Client: A tryptophan sits on a helix of my target, a DNA base-flipping protein from Chloroflexota, in a site rich in arginines. I have a 63-residue minibinder for it.

Target: MNFNERVHALVKRIPPGRVISYGRVAFMLGVPRGARAVGWALHALPAKSAVPWHRVVNAHGQISPRGEEHTPALQRALLEAEGVEFGLHEVIPQSFFVNDPSELLPEITPPTSG

Starting binder: QYEEDYYDFAYSSRPISEEELALFRELADDPADLREMLRFDYRLGAFGGMSREEFERFLEQFQ

Computed backbone of the complex, before any changes:
Amino acid sequence: MNFNERVHALVKRIPPGRVISYGRVAFMLGVPRGARAVGWALHALPAKSAVPWHRVVNAHGQISPRGEEHTPALQRALLEAEGVEFGLHEVIPQSFFVNDPSELLPEITPPTSG
Amino acid sequence: QYEEDYYDFAYSSRPISEEELALFRELADDPADLREMLRFDYRLGAFGGMSREEFERFLEQFQ
Repeated sequence: MNFNERVHALVKRIPPGRVISYGRVAFMLGVPRGARAVGWALHALPAKSAVPWHRVVNAHGQISPRGEEHTPALQRALLEAEGVEFGLHEVIPQSFFVNDPSELLPEITPPTSG
Repeated sequence: QYEEDYYDFAYSSRPISEEELALFRELADDPADLREMLRFDYRLGAFGGMSREEFERFLEQFQ
């Protein structure tokens, strides 16, 4: 998989109601200096993508102010609908952050039996 | 606390570093993709006020 596909696959595993930073995504992919490239991979998504780009925020717990297609107002609304709360200065509390790979949803694989 | 200053931000208007630029070149699938990555960042101020003409000349190396 190329880098953008790897970003999308990892971001799909973030549980609803949780967030992760761009830098943490990059770190988990083995590209610790790749936070800016993660931002690009999410920016390039179409507006109707199933990838939950809204769950990625900056390391300060804030929404990026300059999205064109993925606007700050939309991101906030999607996060609030999932139960994320914005605290003082519009900062998402650390309790919402995914910091460890064990907190991610399982990869989507076809079930072998029911 | 967050891990490091390194993870302290992502997607920002600060100038792109030489290291970040080299990473974009390594990660892009083709030159057109790389040029679009760089145009996006130019709009956000990543090239320190480089003129549009200077920036387009800079992009010519990625064909």

Consultant: That is the target's W40, one turn from R36. All structures and outcomes here come from computation, not experiment. Changes always refer to binder residues, and each design is compared with the parent, the best so far.

Client: What about M37H+R43I? M37 rests on target W40, while R43 has no steady contact.

Consultant: It ranks worse, and no reliable pose emerges. Losing methionine's greasy contact with the tryptophan is a plausible cause, though R43I could contribute.

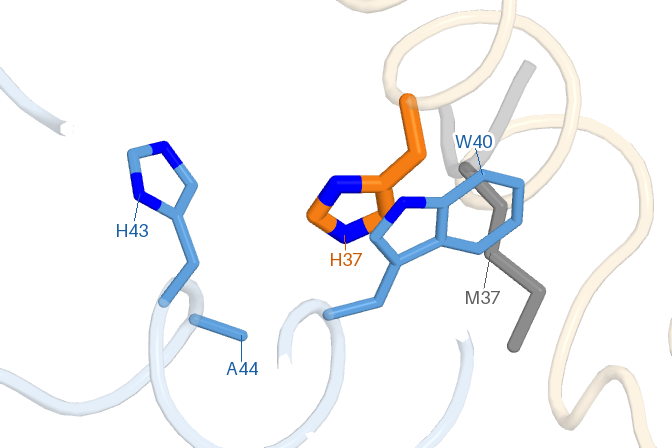
M37H near target W40, H43 and A44, with the old side chain gray, the new one orange and target residues blue. Here and below, any dashes link polar atoms that lie close in one sampled model; the text follows the consensus of the predictions, so the two can differ.

Client: And Y2K+F24D? Y2 grazes target H60, and F24 lies against target R36 and A37.

Consultant: Computed binding stays about level. The pose shifts, K2 finds no steady partner, and D24 forms a salt bridge with target R36. That may offset the lost ring and binder R14's lost backbone hydrogen bond.

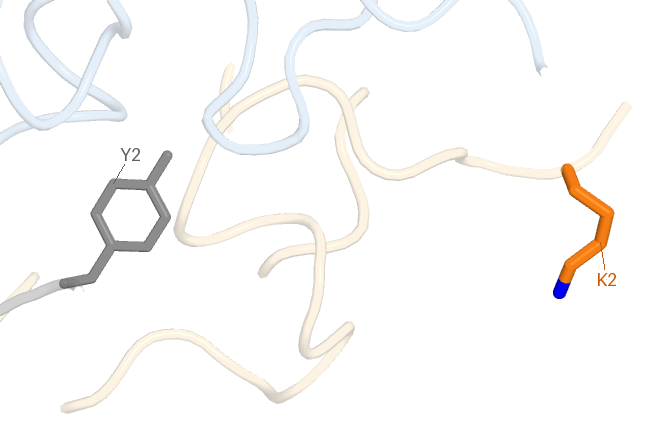
Y2K, with no target residue near enough to be drawn.

Client: How does Y11F+D33E fare? Y11 brushes target R36, and D33 has no lasting contact.

Consultant: It ranks better and becomes the parent. F11 has no steady contact, but E33 hydrogen-bonds to target N4 and W40 and lies against the tryptophan. Glutamate's extra carbon probably supplies the reach, although neither change is tested alone.

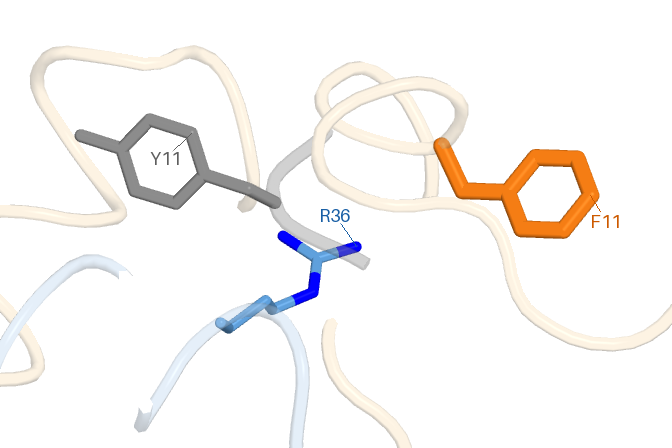
Y11F beside target R36.

Client: What of E4D+D41H? E4 holds nothing steadily, and D41 leans on target R36.

Consultant: The modelled interaction gets far stronger, so both changes carry forward. D4 stays free and H41 still leans on R36. Elsewhere, binder A10 and F11 settle onto target Y22, and F11 also reaches R66, while binder F40 leaves G39. The better-seated loop may explain the gain, but neither change can be credited individually.

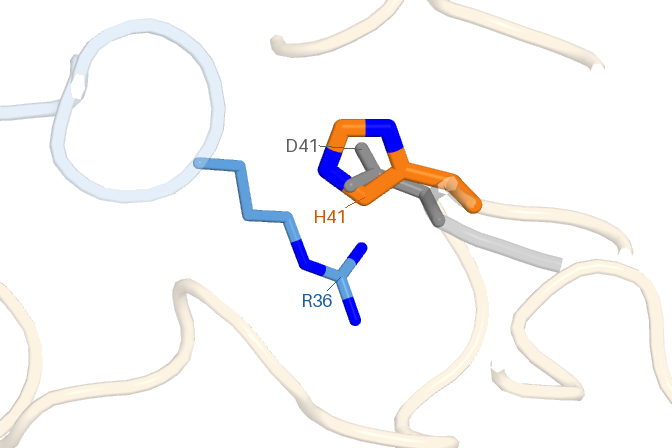
D41H beside target R36.

Client: Take R14K+F40I. R14 makes a backbone hydrogen bond to target R36 despite their like charges, and F40 covers target W40 and H43.

Consultant: By the model, this is far less likely to bind. It has no dependable pose to inspect. Branched isoleucine may be a poor substitute for a flat ring against two aromatics, but R14K could also be responsible.

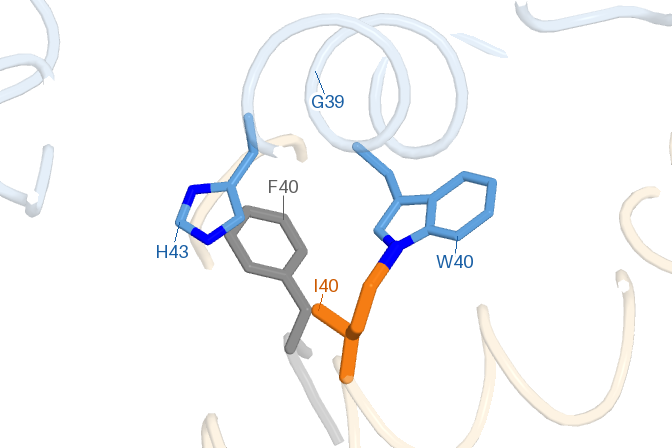
F40I with target G39, W40 and H43.

Client: Suppose it's F9Y+E20D. F9 just skims target R36, and E20 forms a salt bridge with it.

Consultant: The ranking hardly moves. D20 keeps the bridge. In a shifted pose, Y9 takes up target Y22 as binder A10 and F11 leave it, which looks like an even trade.

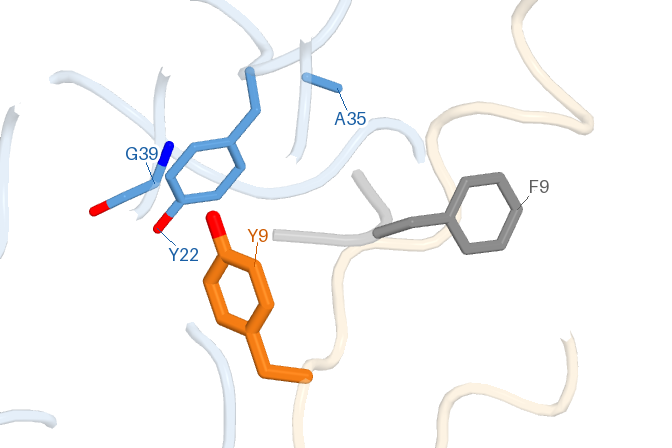
F9Y with target Y22, A35 and G39.

Client: And E20D+L27E? E20 has that bridge, and L27 sits against target F3.

Consultant: Computed binding goes down sharply. D20 again keeps the bridge, while E27 lies against target F3, N4 and A37. The pose moves, and binder A10 and F11 lose Y22. Since E20D is tolerated in the previous design, I suspect the cost of putting a charge into a hydrophobic patch.

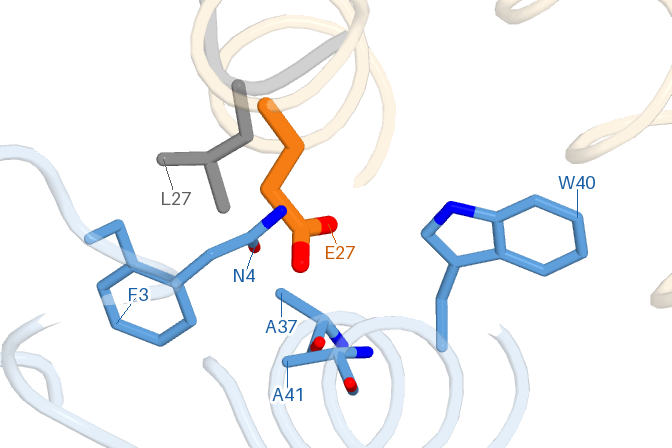
L27E with target F3, N4, A37, W40 and A41.

Client: What happens with S12N+L27V? S12 has a backbone hydrogen bond to target R36, and L27 touches target F3.

Consultant: It ranks about even with the parent. V27 still meets F3, suggesting that a smaller hydrophobic residue will do. The pose shifts, N12 loses its hold and the loop leaves target Y22, though binder Y7 picks up R36, perhaps in compensation.

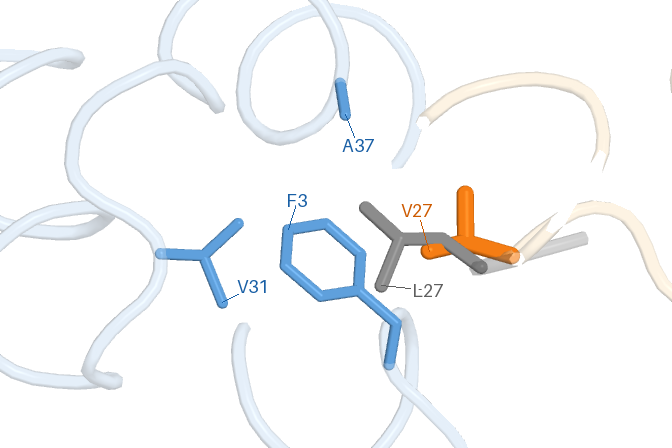
L27V with target F3, V31 and A37.

Client: How about Y7M+D29L? Y7 grazes target A59, and D29 touches and hydrogen-bonds to target N2.

Consultant: The modelled interaction is essentially unchanged. M7 only brushes target A35, and L29 touches N2 without the hydrogen bond, so that bond seems dispensable.

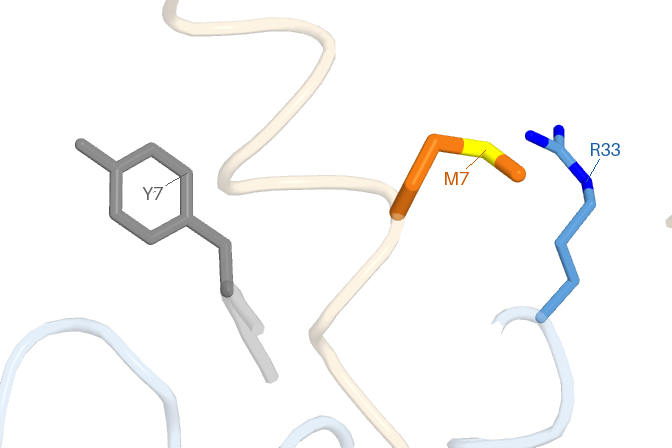
Y7M near target R33.

Client: Where does F9D+R25A land? F9 skims target R36, and R25 has no steady partner.

Consultant: Computed binding goes up, making this the new parent. Neither new residue holds the target. Binder L27 gains target V31, while binder E33 stops packing against W40, so the contacts explain little. A more negative binder may simply suit this arginine-rich site.

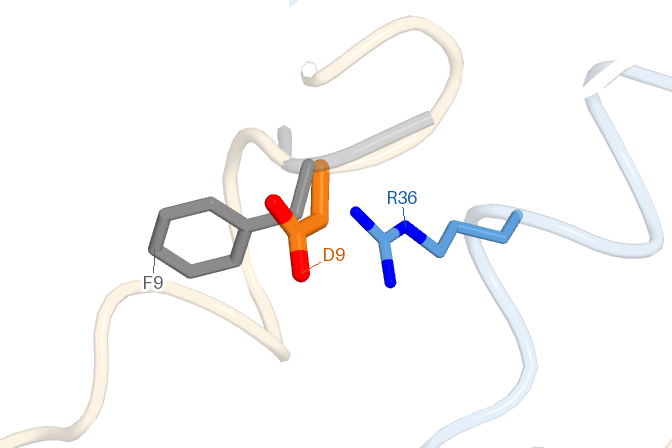
F9D beside target R36.

Client: Then D9F+H41F? D9 has no stable contact, and H41 rests on target R36.

Consultant: The model finds it about as likely to bind, so the parent stays. F9 touches target A35, F41 rests on R36, and binder E3 gains a salt bridge to target R24. Either ring seems acceptable at position 41, though the restored F9 blurs the comparison.

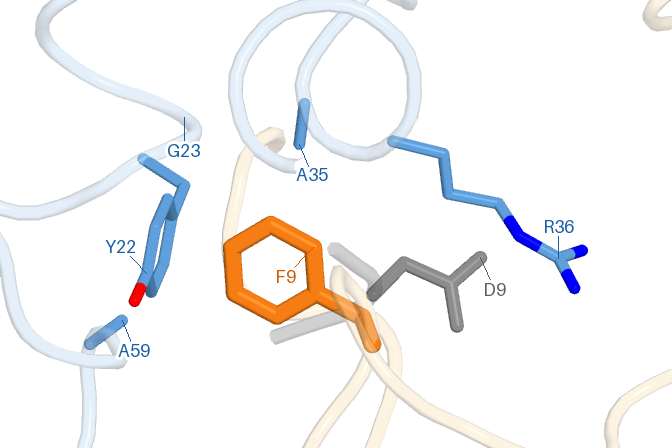
D9F with target Y22, G23, A35, R36 and A59.

Client: Consider L27M+M37W. L27 touches target F3 and V31, and M37 lies against target A37 and W40.

Consultant: That ranks far worse. M27 keeps only F3, and W37 meets target R36 and W40 instead. Binder F24 and S12 both lose their hold on R36, so the bulky indole may be displacing its neighbours.

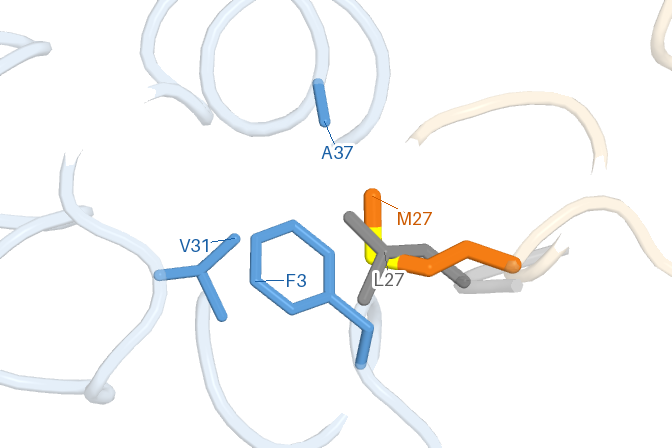
L27M with target F3, V31 and A37.

Client: And S12W+M37W? S12 has its backbone bond to target R36, and M37 touches target A37 and W40.

Consultant: The modelled interaction gets much weaker. W12 keeps the bond, spreads over target Y22, R36, G39 and S64, and hydrogen-bonds to S64, but the pose shifts and binder A10 and F11 lose Y22. W37 again meets R36 and W40. Two large drops share M37W, making it the likely cause, though it never appears alone.

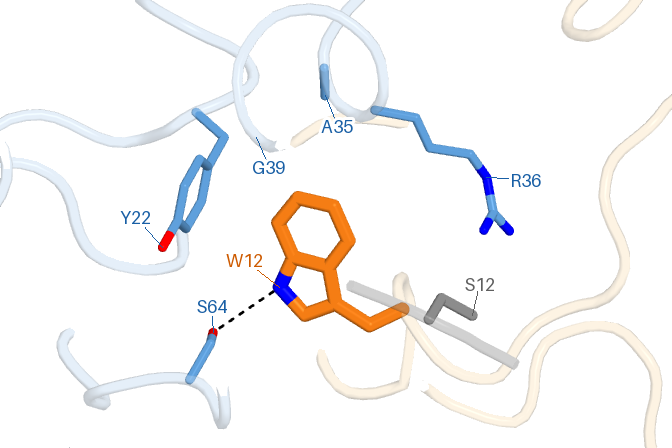
S12W with target Y22, A35, R36, G39 and S64.

Client: What does S12D+R14D do? Both old residues make backbone hydrogen bonds to target R36, and R14 puts a like charge near it.

Consultant: Computed binding goes down. Both bonds survive, and D12 adds a salt bridge to target R66, yet binder A10 and F11 come off Y22. The loop's fit may matter more here than complementary charge.

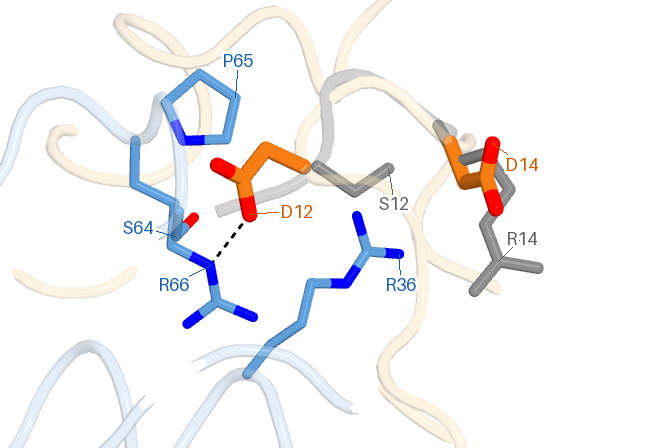
S12D+R14D with target R36, S64, P65 and R66.

Client: How does F24I+E33L compare? F24 lies against target R36 and A37, and E33 hydrogen-bonds to target N4 and W40.

Consultant: It is much less likely to bind, by the model. I24 hardly reaches R36, and L33 touches W40 but cannot make those hydrogen bonds. An earlier parent tolerates F24D, which points toward E33L, although aspartate offers a salt bridge that isoleucine cannot. Both losses may count.

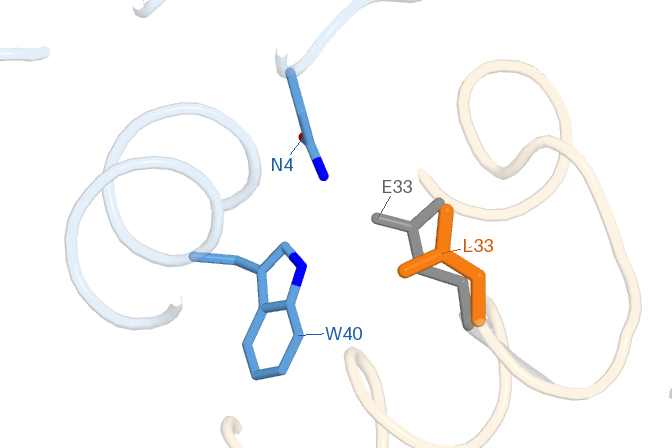
E33L with target N4 and W40.

Client: What about D9K+F11W? D9 is free of steady contacts, and F11 nestles among target Y22, G39, S64 and R66.

Consultant: This ranks below the parent. Neither new residue holds the target, the pose shifts, and binder A10 and S12 lose their contacts too. Tryptophan may be too large for that niche, and lysine adds positive charge near a positive surface.

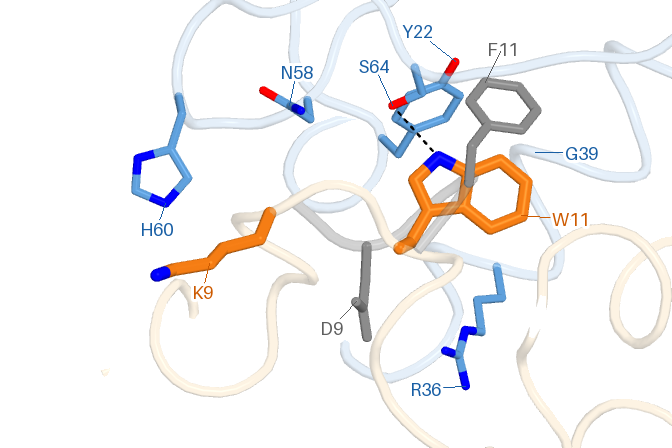
D9K+F11W with target Y22, R36, G39, N58, H60 and S64.

Client: And A10E+F40W? A10 touches target Y22, and F40 covers target W40 and H43.

Consultant: The modelled interaction gets weaker. E10 touches Y22 and R36. The binder's new tryptophan keeps both partners, adds target G39 and hydrogen-bonds to H43. However, binder F11 loses G39 and L27 loses V31, so the larger side chains may disturb the surrounding fit.

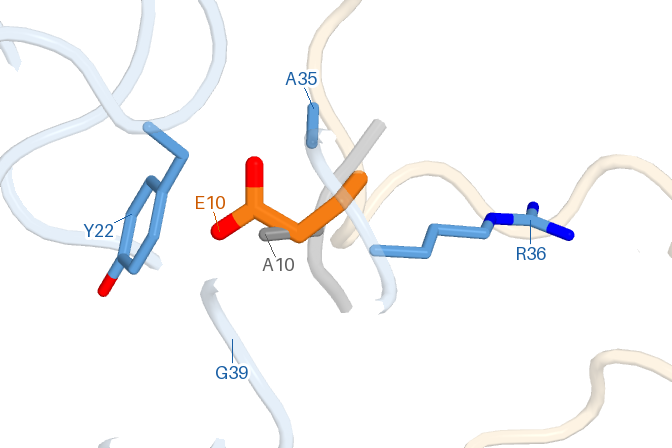
A10E with target Y22, A35, R36 and G39.

Client: Which design is best overall, and what does this target want?

Consultant: The best carries E4D+F9D+Y11F+R25A+D33E+D41H. It ranks far better than the start, and its predicted interface is confident.

Best design: QYEDDYYDDAFSSRPISEEELALFAELADDPAELREMLRFHYRLGAFGGMSREEFERFLEQFQ

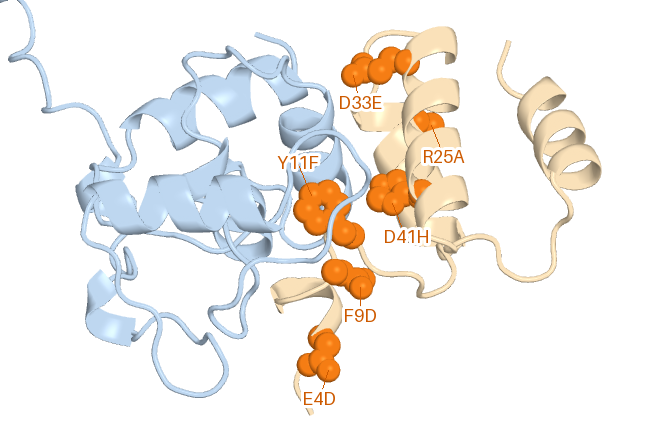
The whole final complex, with the target pale blue, the binder pale orange and the side chains that differ from the start as orange spheres.

Consultant: Because the changes come in pairs, single-position lessons are inferences. Around target W40, the predictions favor methionine at binder position 37, phenylalanine at 40, and glutamate at 33 to hydrogen-bond with both W40 and N4.

For target R36, they favor an acid at binder position 20, a ring at 41, phenylalanine or possibly aspartate at 24, and backbone hydrogen bonds from S12 and R14. Target F3 and V31 suit a modest hydrophobic residue at 27, such as leucine. Against target Y22, the favored loop has a small alanine at 10 and phenylalanine at 11.

The predictions argue against tryptophan at binder positions 11, 12, 37 and 40, a charge at 27, and giving up the polar reach at 33. They also discourage adding acids at 10, 12 and 14 just to pair with arginines, since an extra contact can come at the expense of the existing fit.